Interviewer: The target is GTP cyclohydrolase 1 feedback regulatory protein from Neoptera: MEIPASLLMSSGTYAYVAVKASLHASDSAVFGLNEDEIVALVKRFDNYKKDVINGVLLKAAPIEVVNALGQLGYRVVGTTGEAEIVWTMQRDV

The starting binder is a nanobody: EVQLVESGGGLVKPGGSLRLSCAASGFSISDYTMAWFRQAPGKEREFVSAIRAFDVTYYADSVKGRFTISRDNAKNSLYLQMNSLRAEDTAVYYCAAGPFGVSSVRRPENFDYWGQGTLVTVSS

Predicted starting complex, target first:
Amino acid sequence: MEIPASLLMSSGTYAYVAVKASLHASDSAVFGLNEDEIVALVKRFDNYKKDVINGVLLKAAPIEVVNALGQLGYRVVGTTGEAEIVWTMQRDV
Amino acid sequence: EVQLVESGGGLVKPGGSLRLSCAASGFSISDYTMAWFRQAPGKEREFVSAIRAFDVTYYADSVKGRFTISRDNAKNSLYLQMNSLRAEDTAVYYCAAGPFGVSSVRRPENFDYWGQGTLVTVSS
Repeated sequence: MEIPASLLMSSGTYAYVAVKASLHASDSAVFGLNEDEIVALVKRFDNYKKDVINGVLLKAAPIEVVNALGQLGYRVVGTTGEAEIVWTMQRDV
Repeated sequence: EVQLVESGGGLVKPGGSLRLSCAASGFSISDYTMAWFRQAPGKEREFVSAIRAFDVTYYADSVKGRFTISRDNAKNSLYLQMNSLRAEDTAVYYCAAGPFGVSSVRRPENFDYWGQGTLVTVSS
């Protein structure tokens, strides 16, 4: 299940992102980031940007991406999946 | 000893520009979430702008498009470029520092270190 970034409030109480990858993948899809966050993370993770619906593909393993999002104030609030995992992360706005 | 010292405030006419600086000592600003807040007389301190890890920036709606936050890690300094100034921008501006993982950059209680403030007056 994916939450489109364009439907999230630009201001308000919470913003959500989702990280999607298999645990051992070398790249991760990330959904829900605003434009500034996309620019910053693409720059951090090897300038690889591939547009997906409401998201970006980063050349980084999922835990590296989750850790970087933690430095942006996001916290994991849910996970689902087995072979491919989705981490749903939340920050206050 | 941790210190944040703001400078660059002053009197400016509407439509004018000012650049605020915040010099940090006792810590590296590259390791912190840095922010600008402001407080007009009789009002609560309100969020203006912040810069987090990876230079991700945030702005209050009232200043978006007019103000630009930046930092120079080599000079250990935070800046606020303020353009198209309006009378309602008149306030004491404060530099603040908090942890990277701070839950919201918009709440003053999430910041541990504060400067003394610099006064900006926008008046004809």

Where do they meet?

Designer: Every structure and binding outcome here is computed rather than measured. The site spans the target's helical Glu37, Leu41, Arg44, Ala68, Gln71 and Leu72, met mainly by the binder's CDR2 loop, and its strand residue Asp92, met by CDR3. Numbering is sequential along each chain, not an antibody scheme. Replaced residues are always the binder's, and their contact partners the target's.

Interviewer: The first design changes Ala53 to Arg, Phe54 to Tyr and Arg106 to Lys. Ala53 rests on Gln71, Phe54 nestles among Leu41, Arg44, Ala68, Gln71 and Leu72, and Arg106 grazes Val93. Would this help or hurt?

Designer: Hurt, and badly, in the prediction. No reliable pose emerges, so contacts cannot show which replacement is responsible.

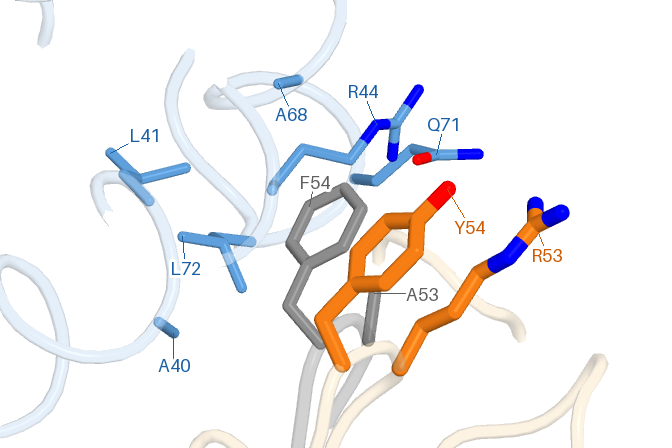
Phe54 to Tyr and Ala53 to Arg on the earlier pose near Leu41, Arg44 and Gln71, with old side chains gray, new ones orange and target residues blue. Dashes in these pictures mark polar contacts in a single prediction; the text follows the consensus of the predictions, so the two can differ.

Interviewer: Should Phe54 to Ile with Val56 to Arg be avoided? Phe54 lies against the helices, Val56 against Glu37 and Leu72.

Designer: Yes, predicted binding drops sharply, and the binder's placement becomes uncertain. Losing the ring and putting a long, charged residue beside Leu72 may spoil hydrophobic packing.

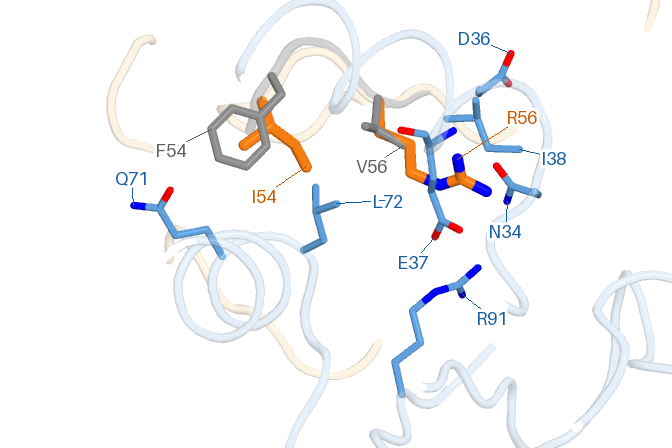
Phe54 to Ile and Val56 to Arg on the earlier pose, near target Glu37 and Leu72.

Interviewer: Arg52 lies against Leu72 and hydrogen-bonds to its backbone, while Tyr58 brushes Glu37, Leu72 and Arg91. Would Arg52 to Met with Tyr58 to Gln be worth keeping?

Designer: Yes, modelled binding improves, making this the current lead. Met52 keeps the packing without the hydrogen bond, and Gln58 grazes Arg91. The binder's Gly101 gains a backbone hydrogen bond with Gln71, which may contribute, though its Phe54 loses Leu41.

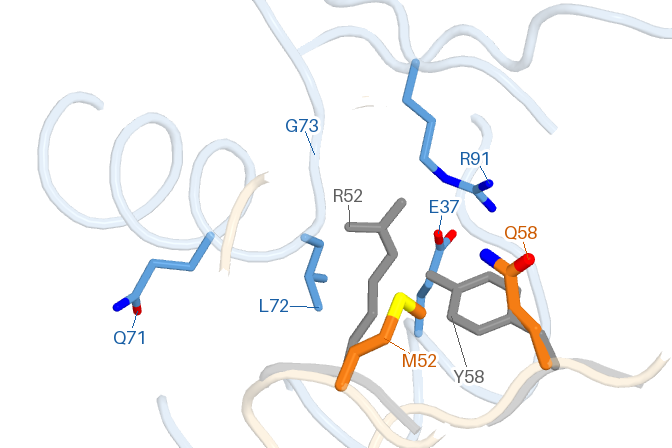
Arg52 to Met and Tyr58 to Gln near target Glu37, Leu72 and Arg91.

Interviewer: Met52 rests on Leu72, and Phe100 now only skims Gln71. What do Met52 to Arg and Phe100 to Ile do to affinity?

Designer: They raise predicted affinity, and both carry forward. Arg52 regains its hydrogen bond, despite the target's positive Arg91 nearby, and Ile100 skims Gln71. The binder's Phe54 recovers Leu41, while its Ser103 and Arg107 lose their bonds to Asp92. Perhaps the helical contacts outweigh those losses.

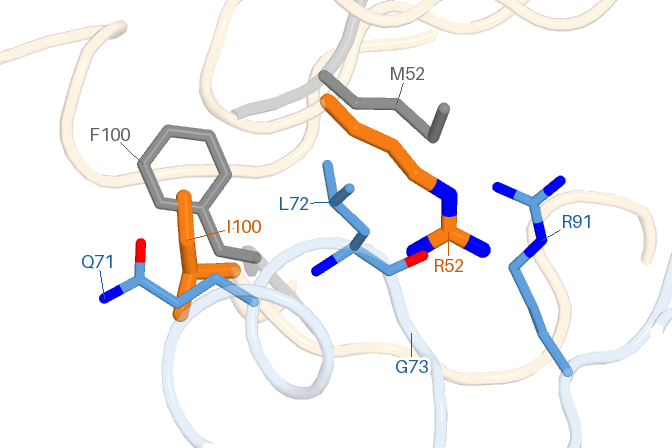
Met52 to Arg and Phe100 to Ile near target Gln71, Leu72 and Arg91.

Interviewer: Ser28 has no steady contact, Gln58 brushes Arg91, Asp92 and Val93, and Gly101's backbone now hydrogen-bonds to Arg75. Would Ser28 to Thr, Gln58 to His and Gly101 to Thr help or hurt?

Designer: Help, by the prediction, so this becomes the current lead. Thr28 still has no steady partner, His58 grazes Arg91, and Thr101 brushes Gly70 and Gly73. The binder's Ser103 settles against Asp92, a possible reason, though no single replacement can take the credit.

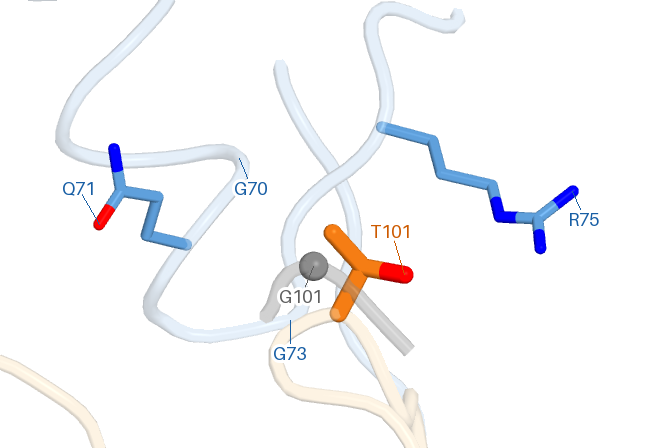
Gly101 to Thr near target Gly70, Gly73 and Arg75.

Interviewer: Should we avoid Arg52 to Met, Val56 to Lys and Thr101 to Met? Arg52 and Val56 both meet Leu72, and Thr101 skims those glycines.

Designer: Yes, computed binding falls steeply, with no dependable pose. Met52 appears in an earlier lead, so suspicion falls more on the long side chains at 56 and 101.

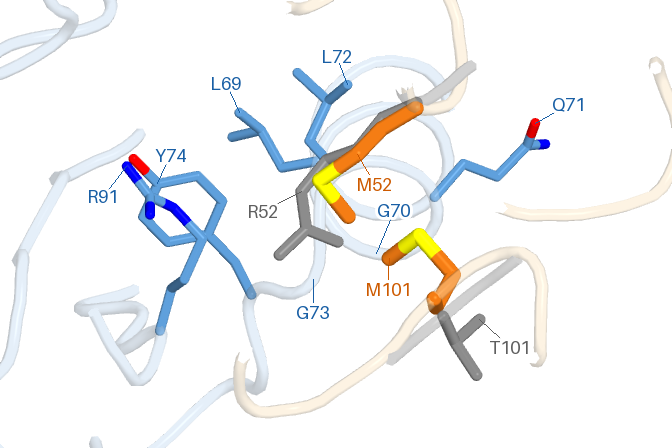
Thr101 to Met and Arg52 to Met on the earlier pose, near target Gly70, Leu72 and Gly73.

Interviewer: His58 grazes Arg91, and Pro99 has no steady partner. Are His58 to Asn and Pro99 to Ser worth adopting?

Designer: No, predicted binding declines greatly. Neither new residue holds a contact, which explains little. Losing proline's rigidity might loosen CDR3.

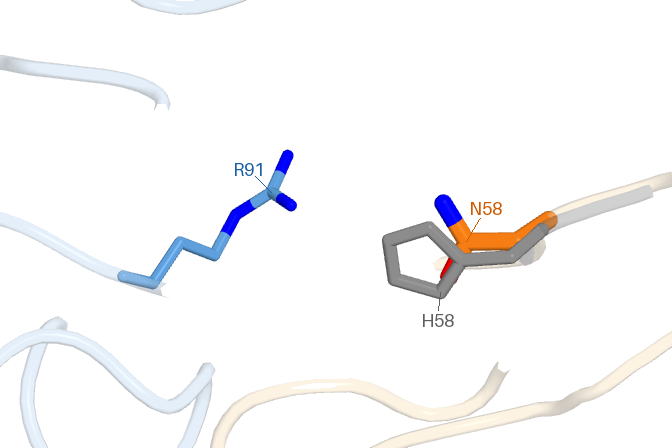
His58 to Asn near target Arg91.

Interviewer: Arg52 bonds to Leu72, Ile100 skims Gln71, and Ser103 hydrogen-bonds to the backbones of Gly73 and Asp92. How do Arg52 to Tyr, Ile100 to Tyr and Ser103 to Tyr affect affinity?

Designer: They lower expected affinity drastically, leaving the pose unresolved. A ring may not fit where the small serine sits.

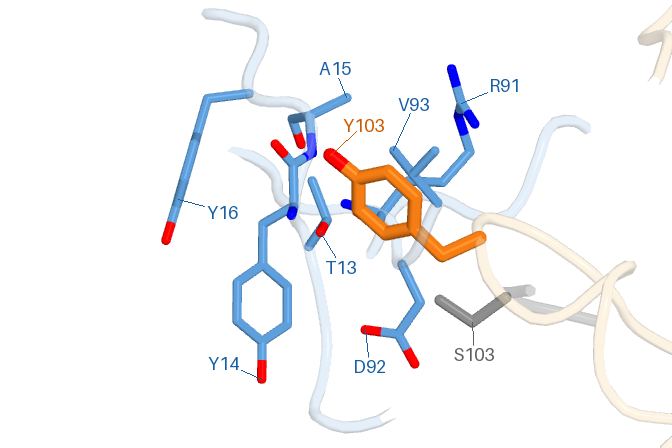
Ser103 to Tyr on the earlier pose, near target Tyr14, Arg91 and Asp92.

Interviewer: Would His58 to Leu, beside Arg91, and Ser103 to Ile, at Gly73 and Asp92, help or hurt?

Designer: Hurt severely, the model suggests, and it cannot place the binder reliably. Isoleucine lacks serine's hydrogen-bonding hydroxyl, which could be part of the cost.

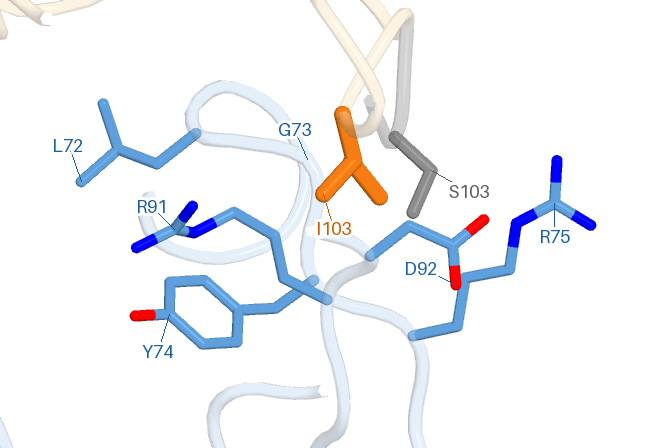
Ser103 to Ile on the earlier pose, near target Gly73 and Asp92.

Interviewer: Phe54 sits in its helical pocket, and Thr57 brushes Asp36. Should Phe54 to Trp with Thr57 to Tyr be avoided?

Designer: Yes, predicted binding drops. Tyr57 still brushes Asp36. Trp54 keeps Arg44, Gln71 and Leu72 but loses Leu41 and Ala68, suggesting the larger ring seats less well.

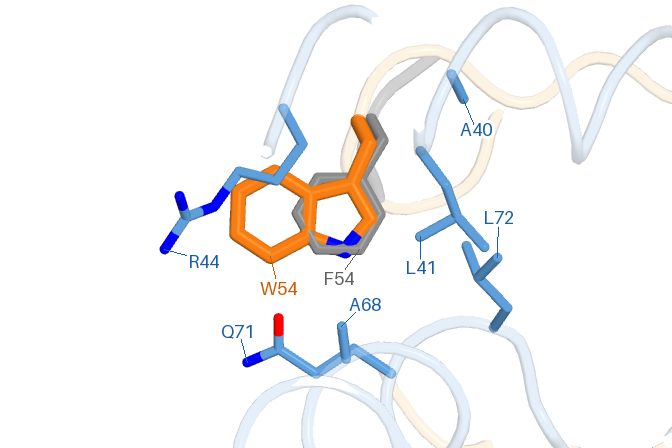
Phe54 to Trp among target Leu41, Arg44, Ala68 and Leu72.

Interviewer: Ala53 rests on Gln71, and Arg107 now just reaches Gly12. Would Ala53 to Tyr and Arg107 to Ser be worth keeping?

Designer: No, modelled binding is far weaker, without a trustworthy pose. Tyrosine may crowd the target's helix.

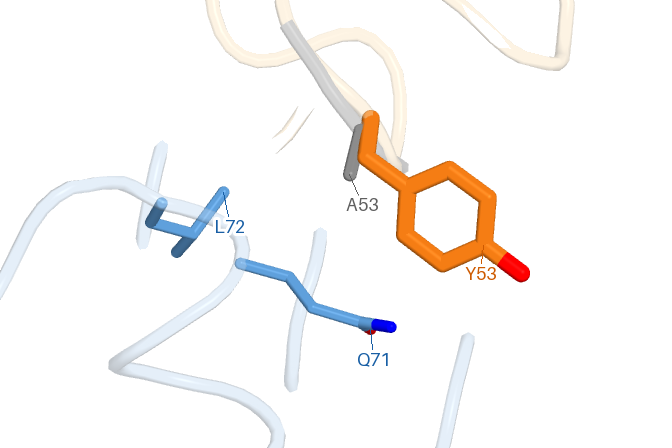
Ala53 to Tyr near target Gln71 and Leu72.

Interviewer: What happens to affinity with Arg52 to Tyr, Phe54 to Tyr and Ser103 to Ile? The first two positions hold Leu72, the third Gly73 and Asp92.

Designer: It is predicted to plunge. No clear pose forms, plausibly because both loops are disturbed at once.

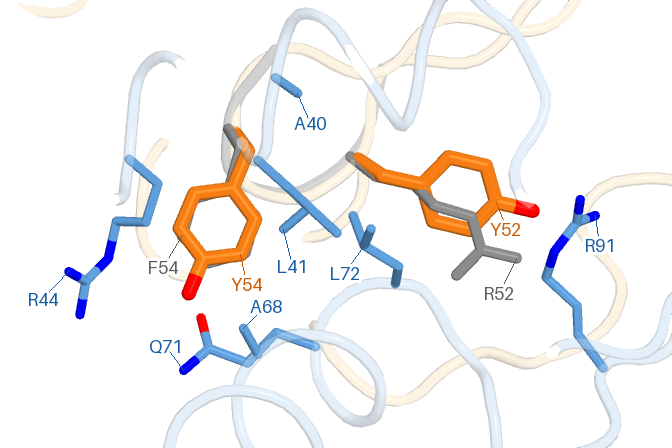
Phe54 to Tyr and Arg52 to Tyr on the earlier pose, near target Leu41, Leu72 and Arg91.

Interviewer: Arg52 bonds to Leu72 close to Arg91, and Arg107 grazes Gly12. Would Arg52 to Ser and Arg107 to Glu help or hurt?

Designer: Hurt greatly in the computation, with placement uncertain. Serine may be too short to cover Leu72, and glutamate might repel the target's Asp92.

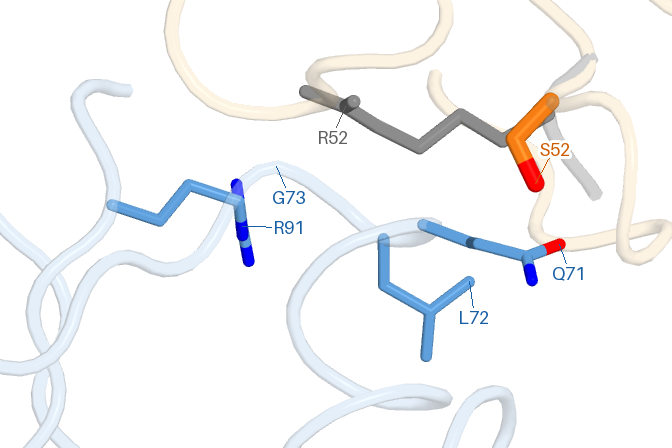
Arg52 to Ser on the earlier pose, near target Leu72 and Arg91.

Interviewer: His58 lightly meets Arg91, as Thr101 does Gly70 and Gly73. Should His58 to Asn with Thr101 to Gly be avoided?

Designer: Yes, expected binding falls. Asn58 has no steady contact, while Gly101 recovers its backbone bond to Arg75. These contacts don't clearly explain the decline.

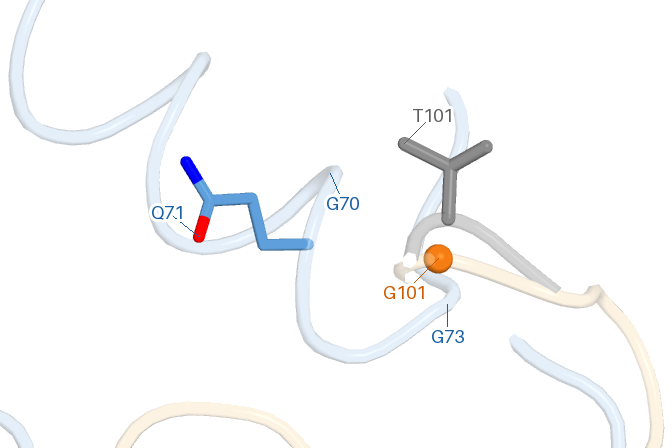
Thr101 to Gly near target Gly70, Gln71 and Gly73.

Interviewer: Phe54 reaches Leu41 in its pocket, and Ser103 bonds to Gly73 and Asp92. Are Phe54 to Tyr and Ser103 to Thr worth adopting?

Designer: No, predicted binding declines sharply. Thr103 preserves serine's contacts, while Tyr54 gains a hydrogen bond to Gln71 and loses Leu41. The pocket may disfavor a hydroxyl, though threonine could share the blame.

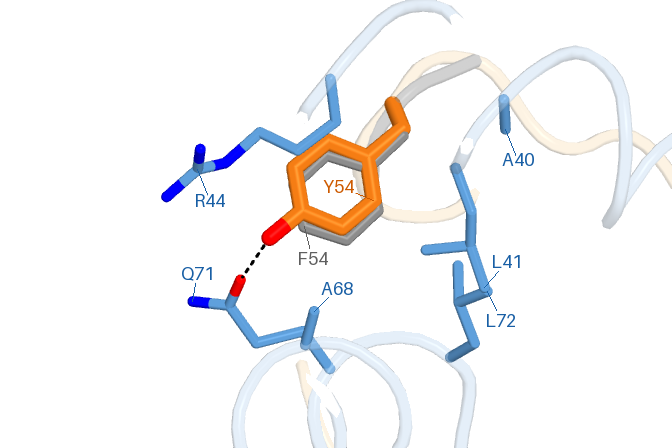
Phe54 to Tyr among target Leu41, Ala68 and Gln71.

Interviewer: Arg52 holds Leu72, and Thr101 skims Gly70 and Gly73. What do Arg52 to Trp and Thr101 to Ser do to affinity?

Designer: They lower computed affinity a great deal, and no convincing pose remains. Rigid, bulky tryptophan may not fit where flexible arginine or methionine does.

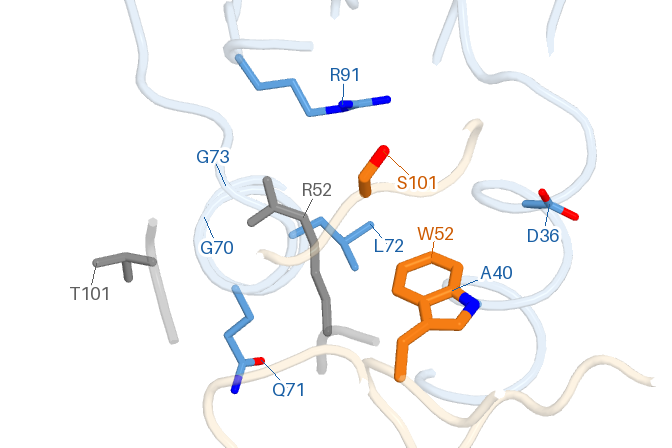
Arg52 to Trp and Thr101 to Ser near target Gly70, Leu72 and Gly73.

Interviewer: Thr101 brushes those glycines, Ser104 leans on Asp92, and Arg107 grazes Gly12. Would Thr101 to Asp, Ser104 to Met and Arg107 to Lys help or hurt?

Designer: Hurt heavily, as modelled. The pose changes: Asp101 meets Phe31 and forms a salt bridge with Lys20, Met104 lies on Ala83 and Glu84, and Lys107 has no steady partner. The altered loop may no longer suit the original site.

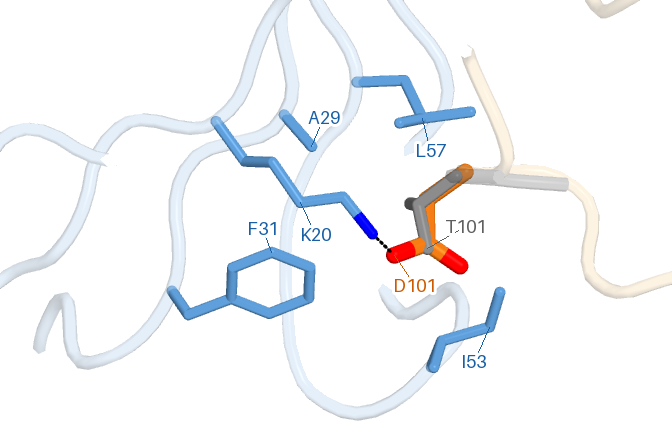
Thr101 to Asp near target Lys20 and Phe31, with the old binder laid onto the new pose.

Interviewer: Ala53 contacts Gln71, and Val56 contacts Glu37 and Leu72. Should Ala53 to Leu with Val56 to Asn be avoided?

Designer: Yes, predicted binding drops steeply, with no settled pose. Bulk at 53 or polarity at 56 could disrupt the packing.

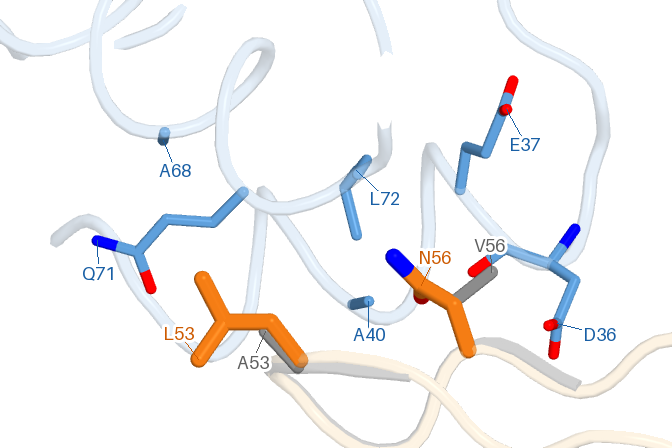
Val56 to Asn and Ala53 to Leu on the earlier pose, near target Glu37, Gln71 and Leu72.

Interviewer: Which design ranks best overall?

Designer: The one carrying Ser28 to Thr, Tyr58 to His, Phe100 to Ile and Gly101 to Thr. It is predicted to bind far better than the start, with moderate confidence in its interface. Its sequence is: EVQLVESGGGLVKPGGSLRLSCAASGFTISDYTMAWFRQAPGKEREFVSAIRAFDVTHYADSVKGRFTISRDNAKNSLYLQMNSLRAEDTAVYYCAAGPITVSSVRRPENFDYWGQGTLVTVSS

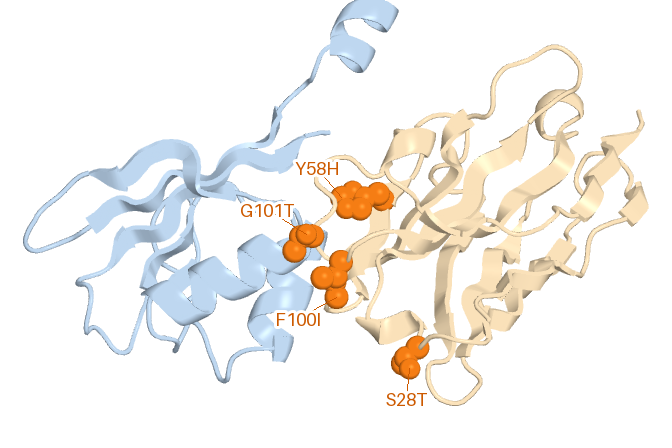
The final complex, with the target pale blue, the binder pale orange and side chains differing from the start as orange spheres.

Interviewer: What does this target want from a binder?

Designer: The predictions favor a CDR2 fitted closely around the target's Gln71 and Leu72. That means a long, flexible residue at 52, either arginine or methionine, small alanine at 53, phenylalanine at 54 and compact, hydrophobic valine at 56. In CDR3, they favor a small hydroxyl at 103 for the target's Gly73 and Asp92 backbones, with binder Ser104 against Asp92 and binder Arg106 against Val93. The binder's His58, Ile100 and Thr101 touch only lightly.

They disfavor designs with rings at 52, bulk at 53, substitutes for Phe54, charged or polar residues at 56, asparagine at 58 or large side chains at 103. Those replacements always come with others, so each individual preference remains an inference.